# Fitting a nanobody to a DUF2442 domain from Kaistia

A surface built largely from β-strands poses an awkward chemical problem. On the DUF2442 domain-containing protein from Kaistia, small hydrophobic side chains lie among carboxylates and exposed backbone groups. A binder has to cover the greasy parts while finding a partner for each polar group it takes away from water.

Target sequence: MKIDPVAIDAAVTKDALLVSLADGRELATPIDWFPRLVGATRAERENWQITGRGEALHWPDLGEDIAVASLLRIS

Starting nanobody: QVQLVETGGGLVQPGGSLKLSCAASGSTLSNYRVGWYRQAPGKQRELVATMLGGTPVYSEDSVKGRFTISRDNAKNTVYLQMNSLKPEDTAVYYCNASRRSDPDLDYWGQGTQVTVSS

The predicted pose of the binder on its target:
């Protein structure tokens, strides 16, 4: 089974989590789906890393892990 | 390799407007986060605005409605429209193209001076 989409960048805005994929797709998911991001400071929101070779995003300060496949299921 | 060249800076009176351009060569910007940063003398370089794909992401100061980032992928160019300029906007403005997935993909222009003075 192939875990397909590869994240290459992301940003947290006041309204959304934005994720750019290597295949050119751009995802926007309402931030309200991620309560830990909603309640975070700007510094905590900006402190994140790509994990799983592009399969997930991780926020160390929040203990939040978001799988890119999950974002595609709800978009 | 991506090379970035900023233009459009200059001297302007308070309340005035400028539009900065950042022309890219060597590769297309379409897969890059692009952005504008600024640095005043004696201060750290600070983010003004970025654009992830087709979506602008502004710093808190730029979302006061004075600055607008845009891009034209057909011209391989990024813009910063600056309105209602204030003396505190005086700085060298830098264009950046980057990608979080690969830290080596981090390109900067040489900068363009913006001076807001009466």
């Amino acid at each position: 089974m192939k875990i397909d989409p590869v994240a290459i960048d992301a940003a947290v805005t006041k309204d959304a989590l934005l994720v750019s994929l290597a295949d050119g797709r751009e995802l926007a998911t309402p931030i309200d789906w991620f309560p830990r991001l909603v309640g975070a400071t700007r510094a905590e929101r900006e402190n994140w890393q790509i994990t799983g070779r592009g399969e997930a995003l991780h926020w160390p300060d929040l203990g939040e892990d978001i799988a890119v496949a999950s974002l595609l299921r709800i978009s | 390799q991506v090379q970035l060249v900023e233009t459009g800076g200059g001297l302007v009176q308070p309340g005035g407007s400028l539009k900065l351009s950042c022309a890219a060569s060597g590769s297309t910007l379409s897969n890059y986060r692009v952005g504008w940063y600024r640095q005043a003398p004696g201060k750290q370089r600070e983010l003004v605005a970025t654009m992830l794909g087709g979506t602008p992401v502004y710093s808190e100061d730029s979302v006061k409605g004075r600055f607008t980032i845009s891009r034209d992928n057909a011209k391989n160019t990024v813009y910063l429209q600056m309105n209602s300029l204030k003396p505190e906007d005086t700085a060298v403005y830098y264009c950046n193209a980057s990608r979080r997935s690969d830290p080596d993909l981090d390109y900067w222009g040489q900068g363009t001076q913006v001076t807001v003075s009466s």

Numbering is sequential along each chain, with no antibody scheme applied. All structures and binding effects here are computational estimates that would need testing at the bench.

In the starting model, the nanobody's CDR1 paired R33 with target D9, CDR2 lay across the strands carrying target A11, L18 and E26, and CDR3 ran alongside target I8. Each design was compared with the parent sequence, meaning the best one up to that point.

## 1. S59Q/R100L

S59Q/R100L was predicted to bind worse and could not be placed reliably on the target. The binder's S59, in CDR2, had only grazed target R42. R100, in CDR3, had rested against target D9, W48 and I50 and hydrogen-bonded to the W48 backbone. Leucine has no polar tip, which may have mattered, though the two swaps were not separated.

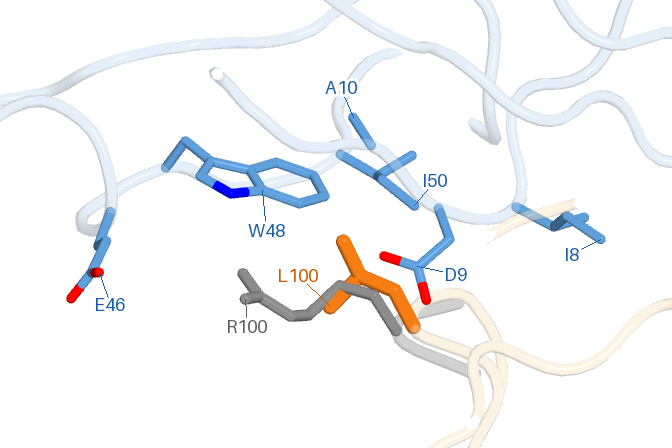
R100L laid onto the parent's pose near target D9, W48 and I50, with the old side chain gray, the new one orange and target residues blue. These views use one predicted model apiece and draw its polar contacts as dashes; the discussion ignores those that don't recur across predictions.

## 2. S98F/S101A

With S98F/S101A in CDR3, the design ranked far lower and its binding mode was uncertain. S98 had just reached target D9, while S101 had lain against target I8, sharing a backbone hydrogen bond with it. Alanine could in principle keep that bond, so crowding by phenylalanine or loss of a serine hydroxyl seemed more plausible.

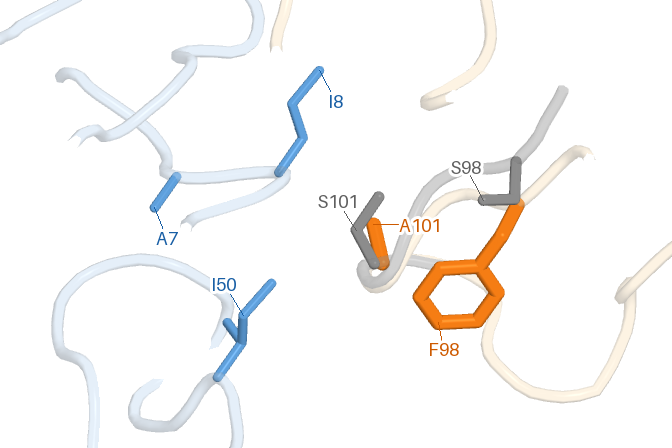
S98F/S101A with target A7, I8 and I50.

## 3. R33M/G53L/R100W

R33M/G53L/R100W underperformed badly in silico, giving no dependable complex. The binder's R33 had formed a salt bridge with target D9 and a hydrogen bond to the A10 backbone, and methionine could replace neither. New bulk at G53, near target S20 and E26, or at R100 may have added to the damage.

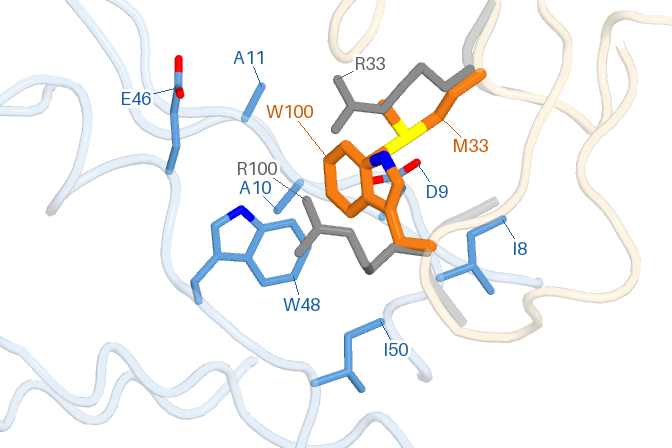
R33M and R100W laid onto the parent's pose beside target D9, A10 and W48.

## 4. Y58W

Y58W was expected to enhance affinity and became the parent sequence. The CDR2 tyrosine had made no persistent contact, whereas tryptophan settled against target R42, and the neighboring V57 gained contact with target A11. A broad indole ring is a natural partner for arginine, offering both nonpolar surface and possible cation–π attraction.

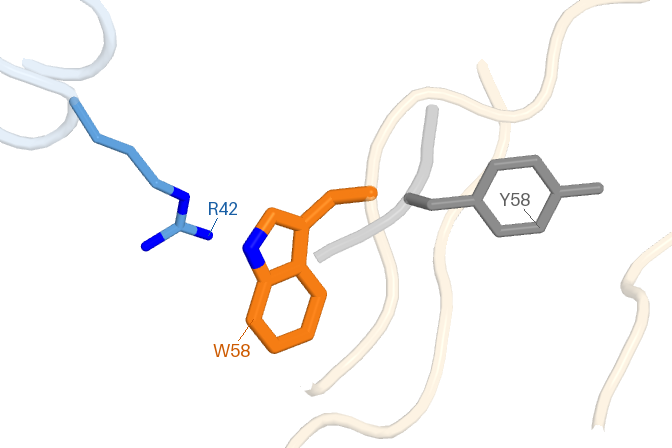
Y58W beside target R42.

## 5. G53N/R99W/S101L

The modelled interface deteriorated sharply with G53N/R99W/S101L, and no trustworthy pose emerged. The binder's R99 and S101 had both leaned on target I8, and G53 had skimmed S20 and E26. More hydrophobic bulk might seem to suit an isoleucine, but the loops may have lacked room for these larger residues.

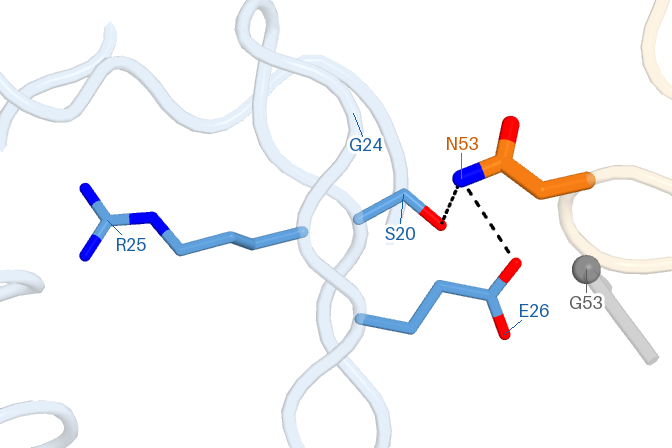
G53N near target S20, G24 and E26.

## 6. S101T

S101T ranked lower. Threonine still touched target I8 and now reached I50, but serine's backbone hydrogen bond to I8 was gone. Next door, R100 lost its hold on target I8 and D9 while gaining a hydrogen bond to the E46 backbone. One added methyl group apparently shifted CDR3 off the strand.

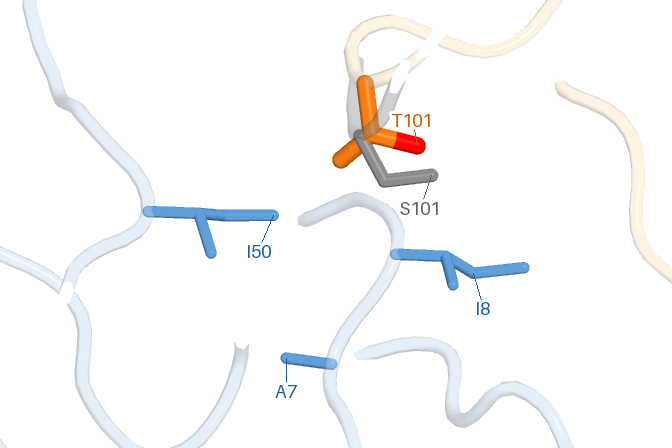
S101T among target A7, I8 and I50.

## 7. S30L/R33Y/R99K

S30L/R33Y/R99K was predicted to bind much worse, with its position on the target unresolved. In the parent, S30 had brushed target E26 and R99 had contacted I8. The most obvious chemical loss was at R33, since tyrosine cannot form a salt bridge with target D9, although the other swaps could have contributed.

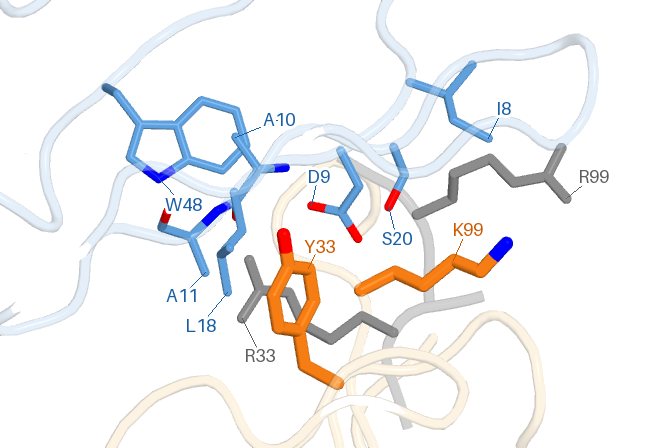
R33Y and R99K with target I8, D9 and A10.

## 8. R100K

R100K left predicted affinity essentially unchanged, and the parent sequence was kept. Lysine reproduced arginine's contacts with target D9, W48 and I50, along with its hydrogen bonds to I8, D9 and W48. A long, flexible chain ending in a positive hydrogen-bond donor seemed sufficient here.

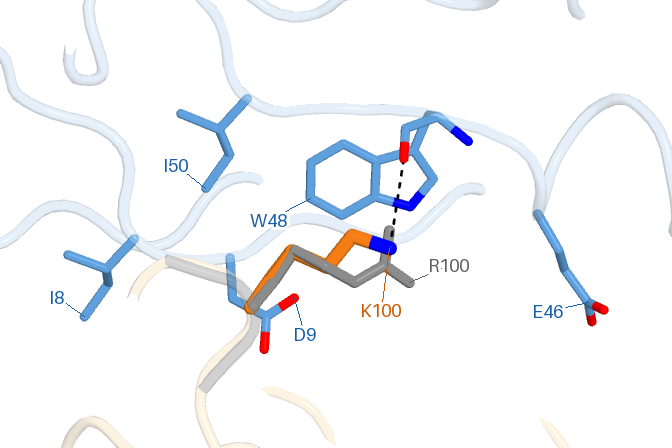
R100K with target I8, D9, W48 and I50.

## 9. W58Y/D104E

W58Y/D104E ranked about level with the parent and was not adopted. This time tyrosine did lie against target R42, as tryptophan had, while neither acid at CDR3 position 104 made lasting contact. That tempered the lesson of design 4: an aromatic ring reaching R42 may have mattered more than which ring it was.

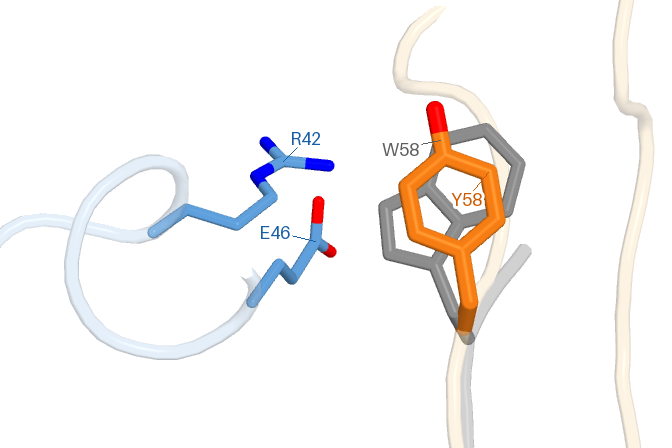
W58Y near target R42 and E46.

## 10. R33K

R33K alone was expected to reduce affinity severely. Yet lysine kept the salt bridge to target D9 and the hydrogen bond to the A10 backbone, so the contacts did not explain the drop. Perhaps arginine's flat guanidinium held both partners with better geometry. The exchange tolerated at position 100 was costly here.

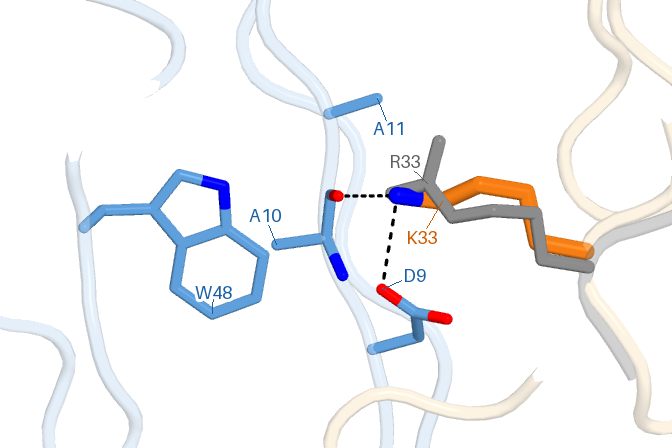
R33K beside target D9 and A10.

## 11. L52T/T55A/R99M

L52T/T55A/R99M ranked far below the parent and yielded no convincing complex. In CDR2, L52 had covered target D9, A10, A11 and L18, with T55 also against L18. Shortening both probably left that mostly nonpolar patch poorly covered, though R99M simultaneously removed a charge from the residue beside target I8.

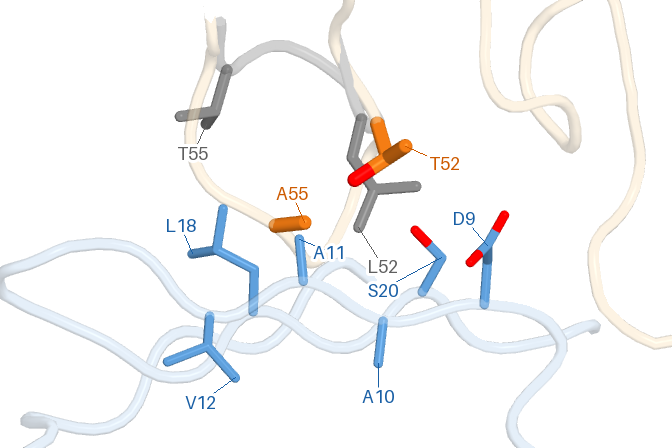
L52T and T55A laid onto the parent's pose over target A10, A11 and L18.

## 12. N31I/V57I/R100K

N31I/V57I/R100K underperformed in silico. In CDR1, N31 had sat against target I8, but isoleucine only skimmed I8 and A22. I57 kept target A11 and lost T13, and K100 lacked the backbone hydrogen bonds to target I8 and D9. Since R100K alone had been neutral, suspicion fell on the isoleucines or on the combination.

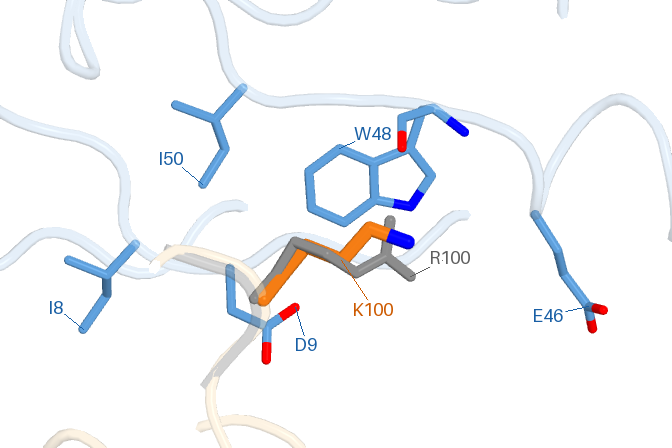
R100K, one of this design's swaps, near target I8, D9 and W48.

## 13. R100W

On its own, R100W was predicted to bind worse. Tryptophan still contacted target D9, W48 and I50 and added Q49, but the hydrogen bonds to the I8 and W48 backbones disappeared. Extra surface apparently did not make up for the polar fit that arginine and lysine could provide.

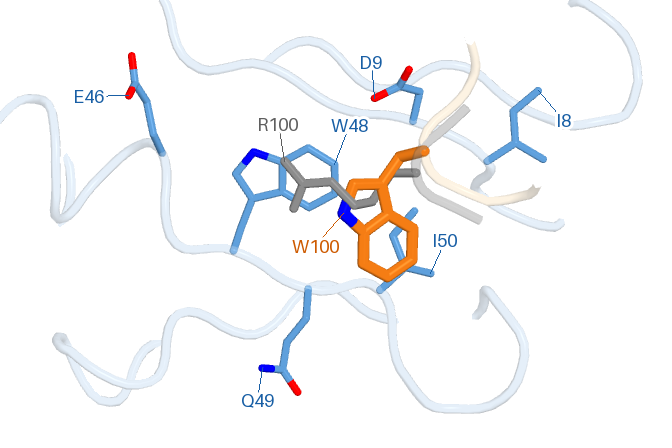
R100W against target D9, W48, Q49 and I50.

## 14. N31L/G54Y/V57I

N31L/G54Y/V57I outperformed the parent in silico and took its place. L31 kept asparagine's contact with target I8, position 54 made no stable contact before or after, and I57 again held A11 without T13. The binder's R100 lost its hydrogen bond to target D9. These contacts did not account for the gain. Leucine may have matched I8 better than asparagine or the β-branched isoleucine did, but no swap was isolated.

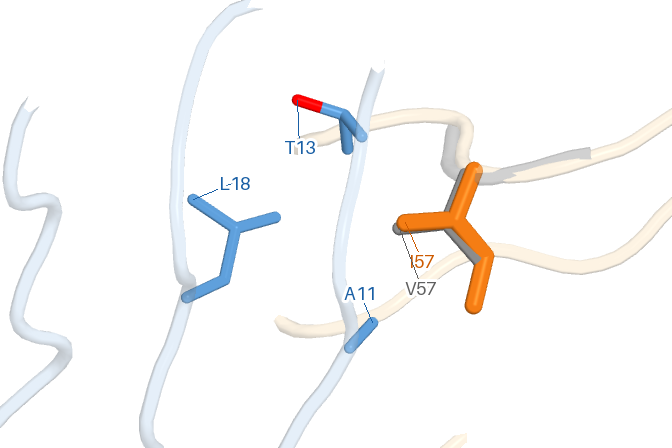
V57I among target A11, T13 and L18.

## 15. R33H/L52P/S101I

R33H/L52P/S101I brought a steep fall in ranking and no credible pose. Histidine is shorter than arginine and mostly uncharged, a poor partner for target D9. Proline could have distorted CDR2 where L52 covered target A11 and L18, and isoleucine put a branched side chain beside target I8, where threonine had already fared poorly.

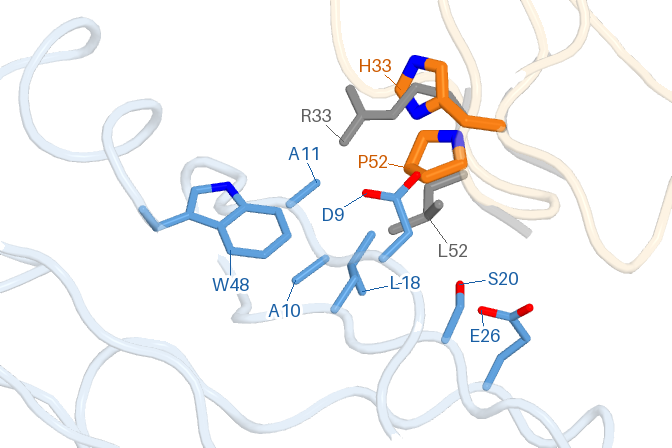
R33H and L52P laid onto the parent's pose near target D9, A11 and L18.

## 16. L31E/I57L/R100M

L31E/I57L/R100M was expected to reduce affinity greatly, and its placement was unreliable. Glutamate put a charge where L31 had met the hydrophobic target I8. Methionine lacked a side-chain donor for the target W48 backbone, and I57L reshaped the residue resting on target A11. Any of these could have been responsible.

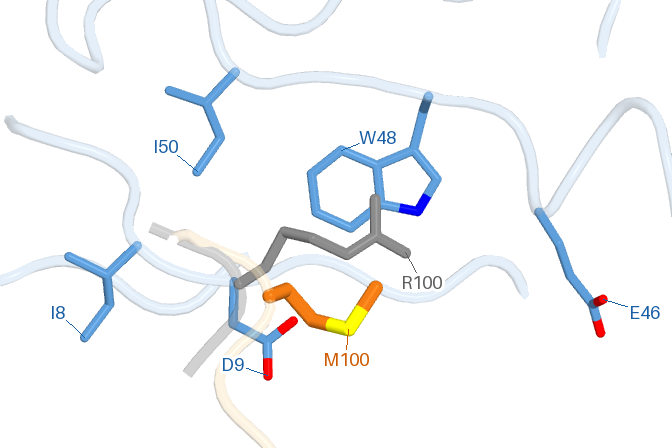
R100M near target D9, W48 and I50.

## 17. L52W/G53N/S98V

For L52W/G53N/S98V, the modelled interface deteriorated heavily, leaving no well-defined binding mode. Tryptophan may have been too large for L52's place between target D9 and L18. The other swaps enlarged G53 and S98, which had only marginal contact with target E26 and D9 respectively, so the blame could not be assigned.

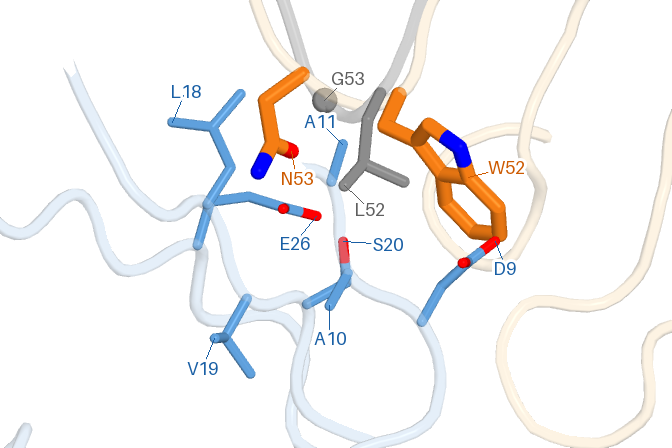
L52W and G53N laid onto the parent's pose near target A11, L18 and E26.

## 18. G53S/D104A

G53S/D104A was predicted to bind better and was carried forward. Where glycine had merely skirted target E26, S53 made a backbone hydrogen bond to it. The binder's Y54 and T55 gained such bonds too, and Y54 came to rest against E26, while L52 let go of target A10 and A11. Serine may have favored a loop shape that cups the glutamate. Position 104 made no steady contact, but removing its negative charge could also have helped against this acidic site.

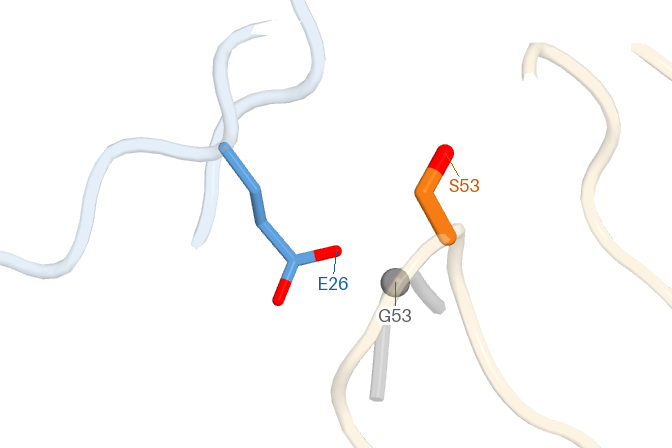
G53S beside target E26.

## What this target wants

The best design overall was design 18, which ranked far above the start and had a confidently modelled interface. It carried N31L/G53S/G54Y/V57I/Y58W/D104A.

Final nanobody: QVQLVETGGGLVQPGGSLKLSCAASGSTLSLYRVGWYRQAPGKQRELVATMLSYTPIWSEDSVKGRFTISRDNAKNTVYLQMNSLKPEDTAVYYCNASRRSDPALDYWGQGTQVTVSS

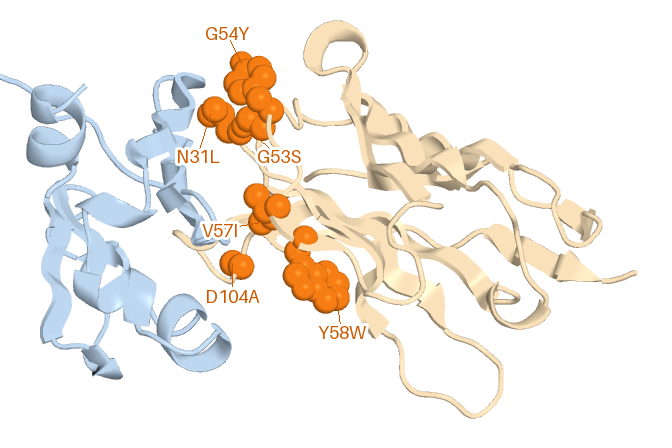
The final complex, with the target pale blue, the binder pale orange and side chains that differ from the start as orange spheres.

The predictions favor arginine at binder position 33, engaging target D9 and the A10 backbone. Every design that replaced it ranked far lower, even with lysine. In CDR3 they favor a small serine at 101, its backbone paired with target I8, and a long basic residue at 100 reaching W48. L31 and R99 also covered I8, though neither position was tested alone.

In CDR2, the favored arrangement has L52 and T55 over target L18, I57 on A11 and T13, and an aromatic ring at 58 against R42. The backbone of residues 53 to 55 hydrogen-bonds to target E26, with a small side chain at 53. Most of these preferences rest on combined swaps and are less certain.

The predictions argue against branching at 101, a hydrophobic replacement at 100 and, more tentatively, resizing L52 or adding bulk at 53 and 98. On this surface, they favor extra nonpolar contact only where the polar anchors stay in place.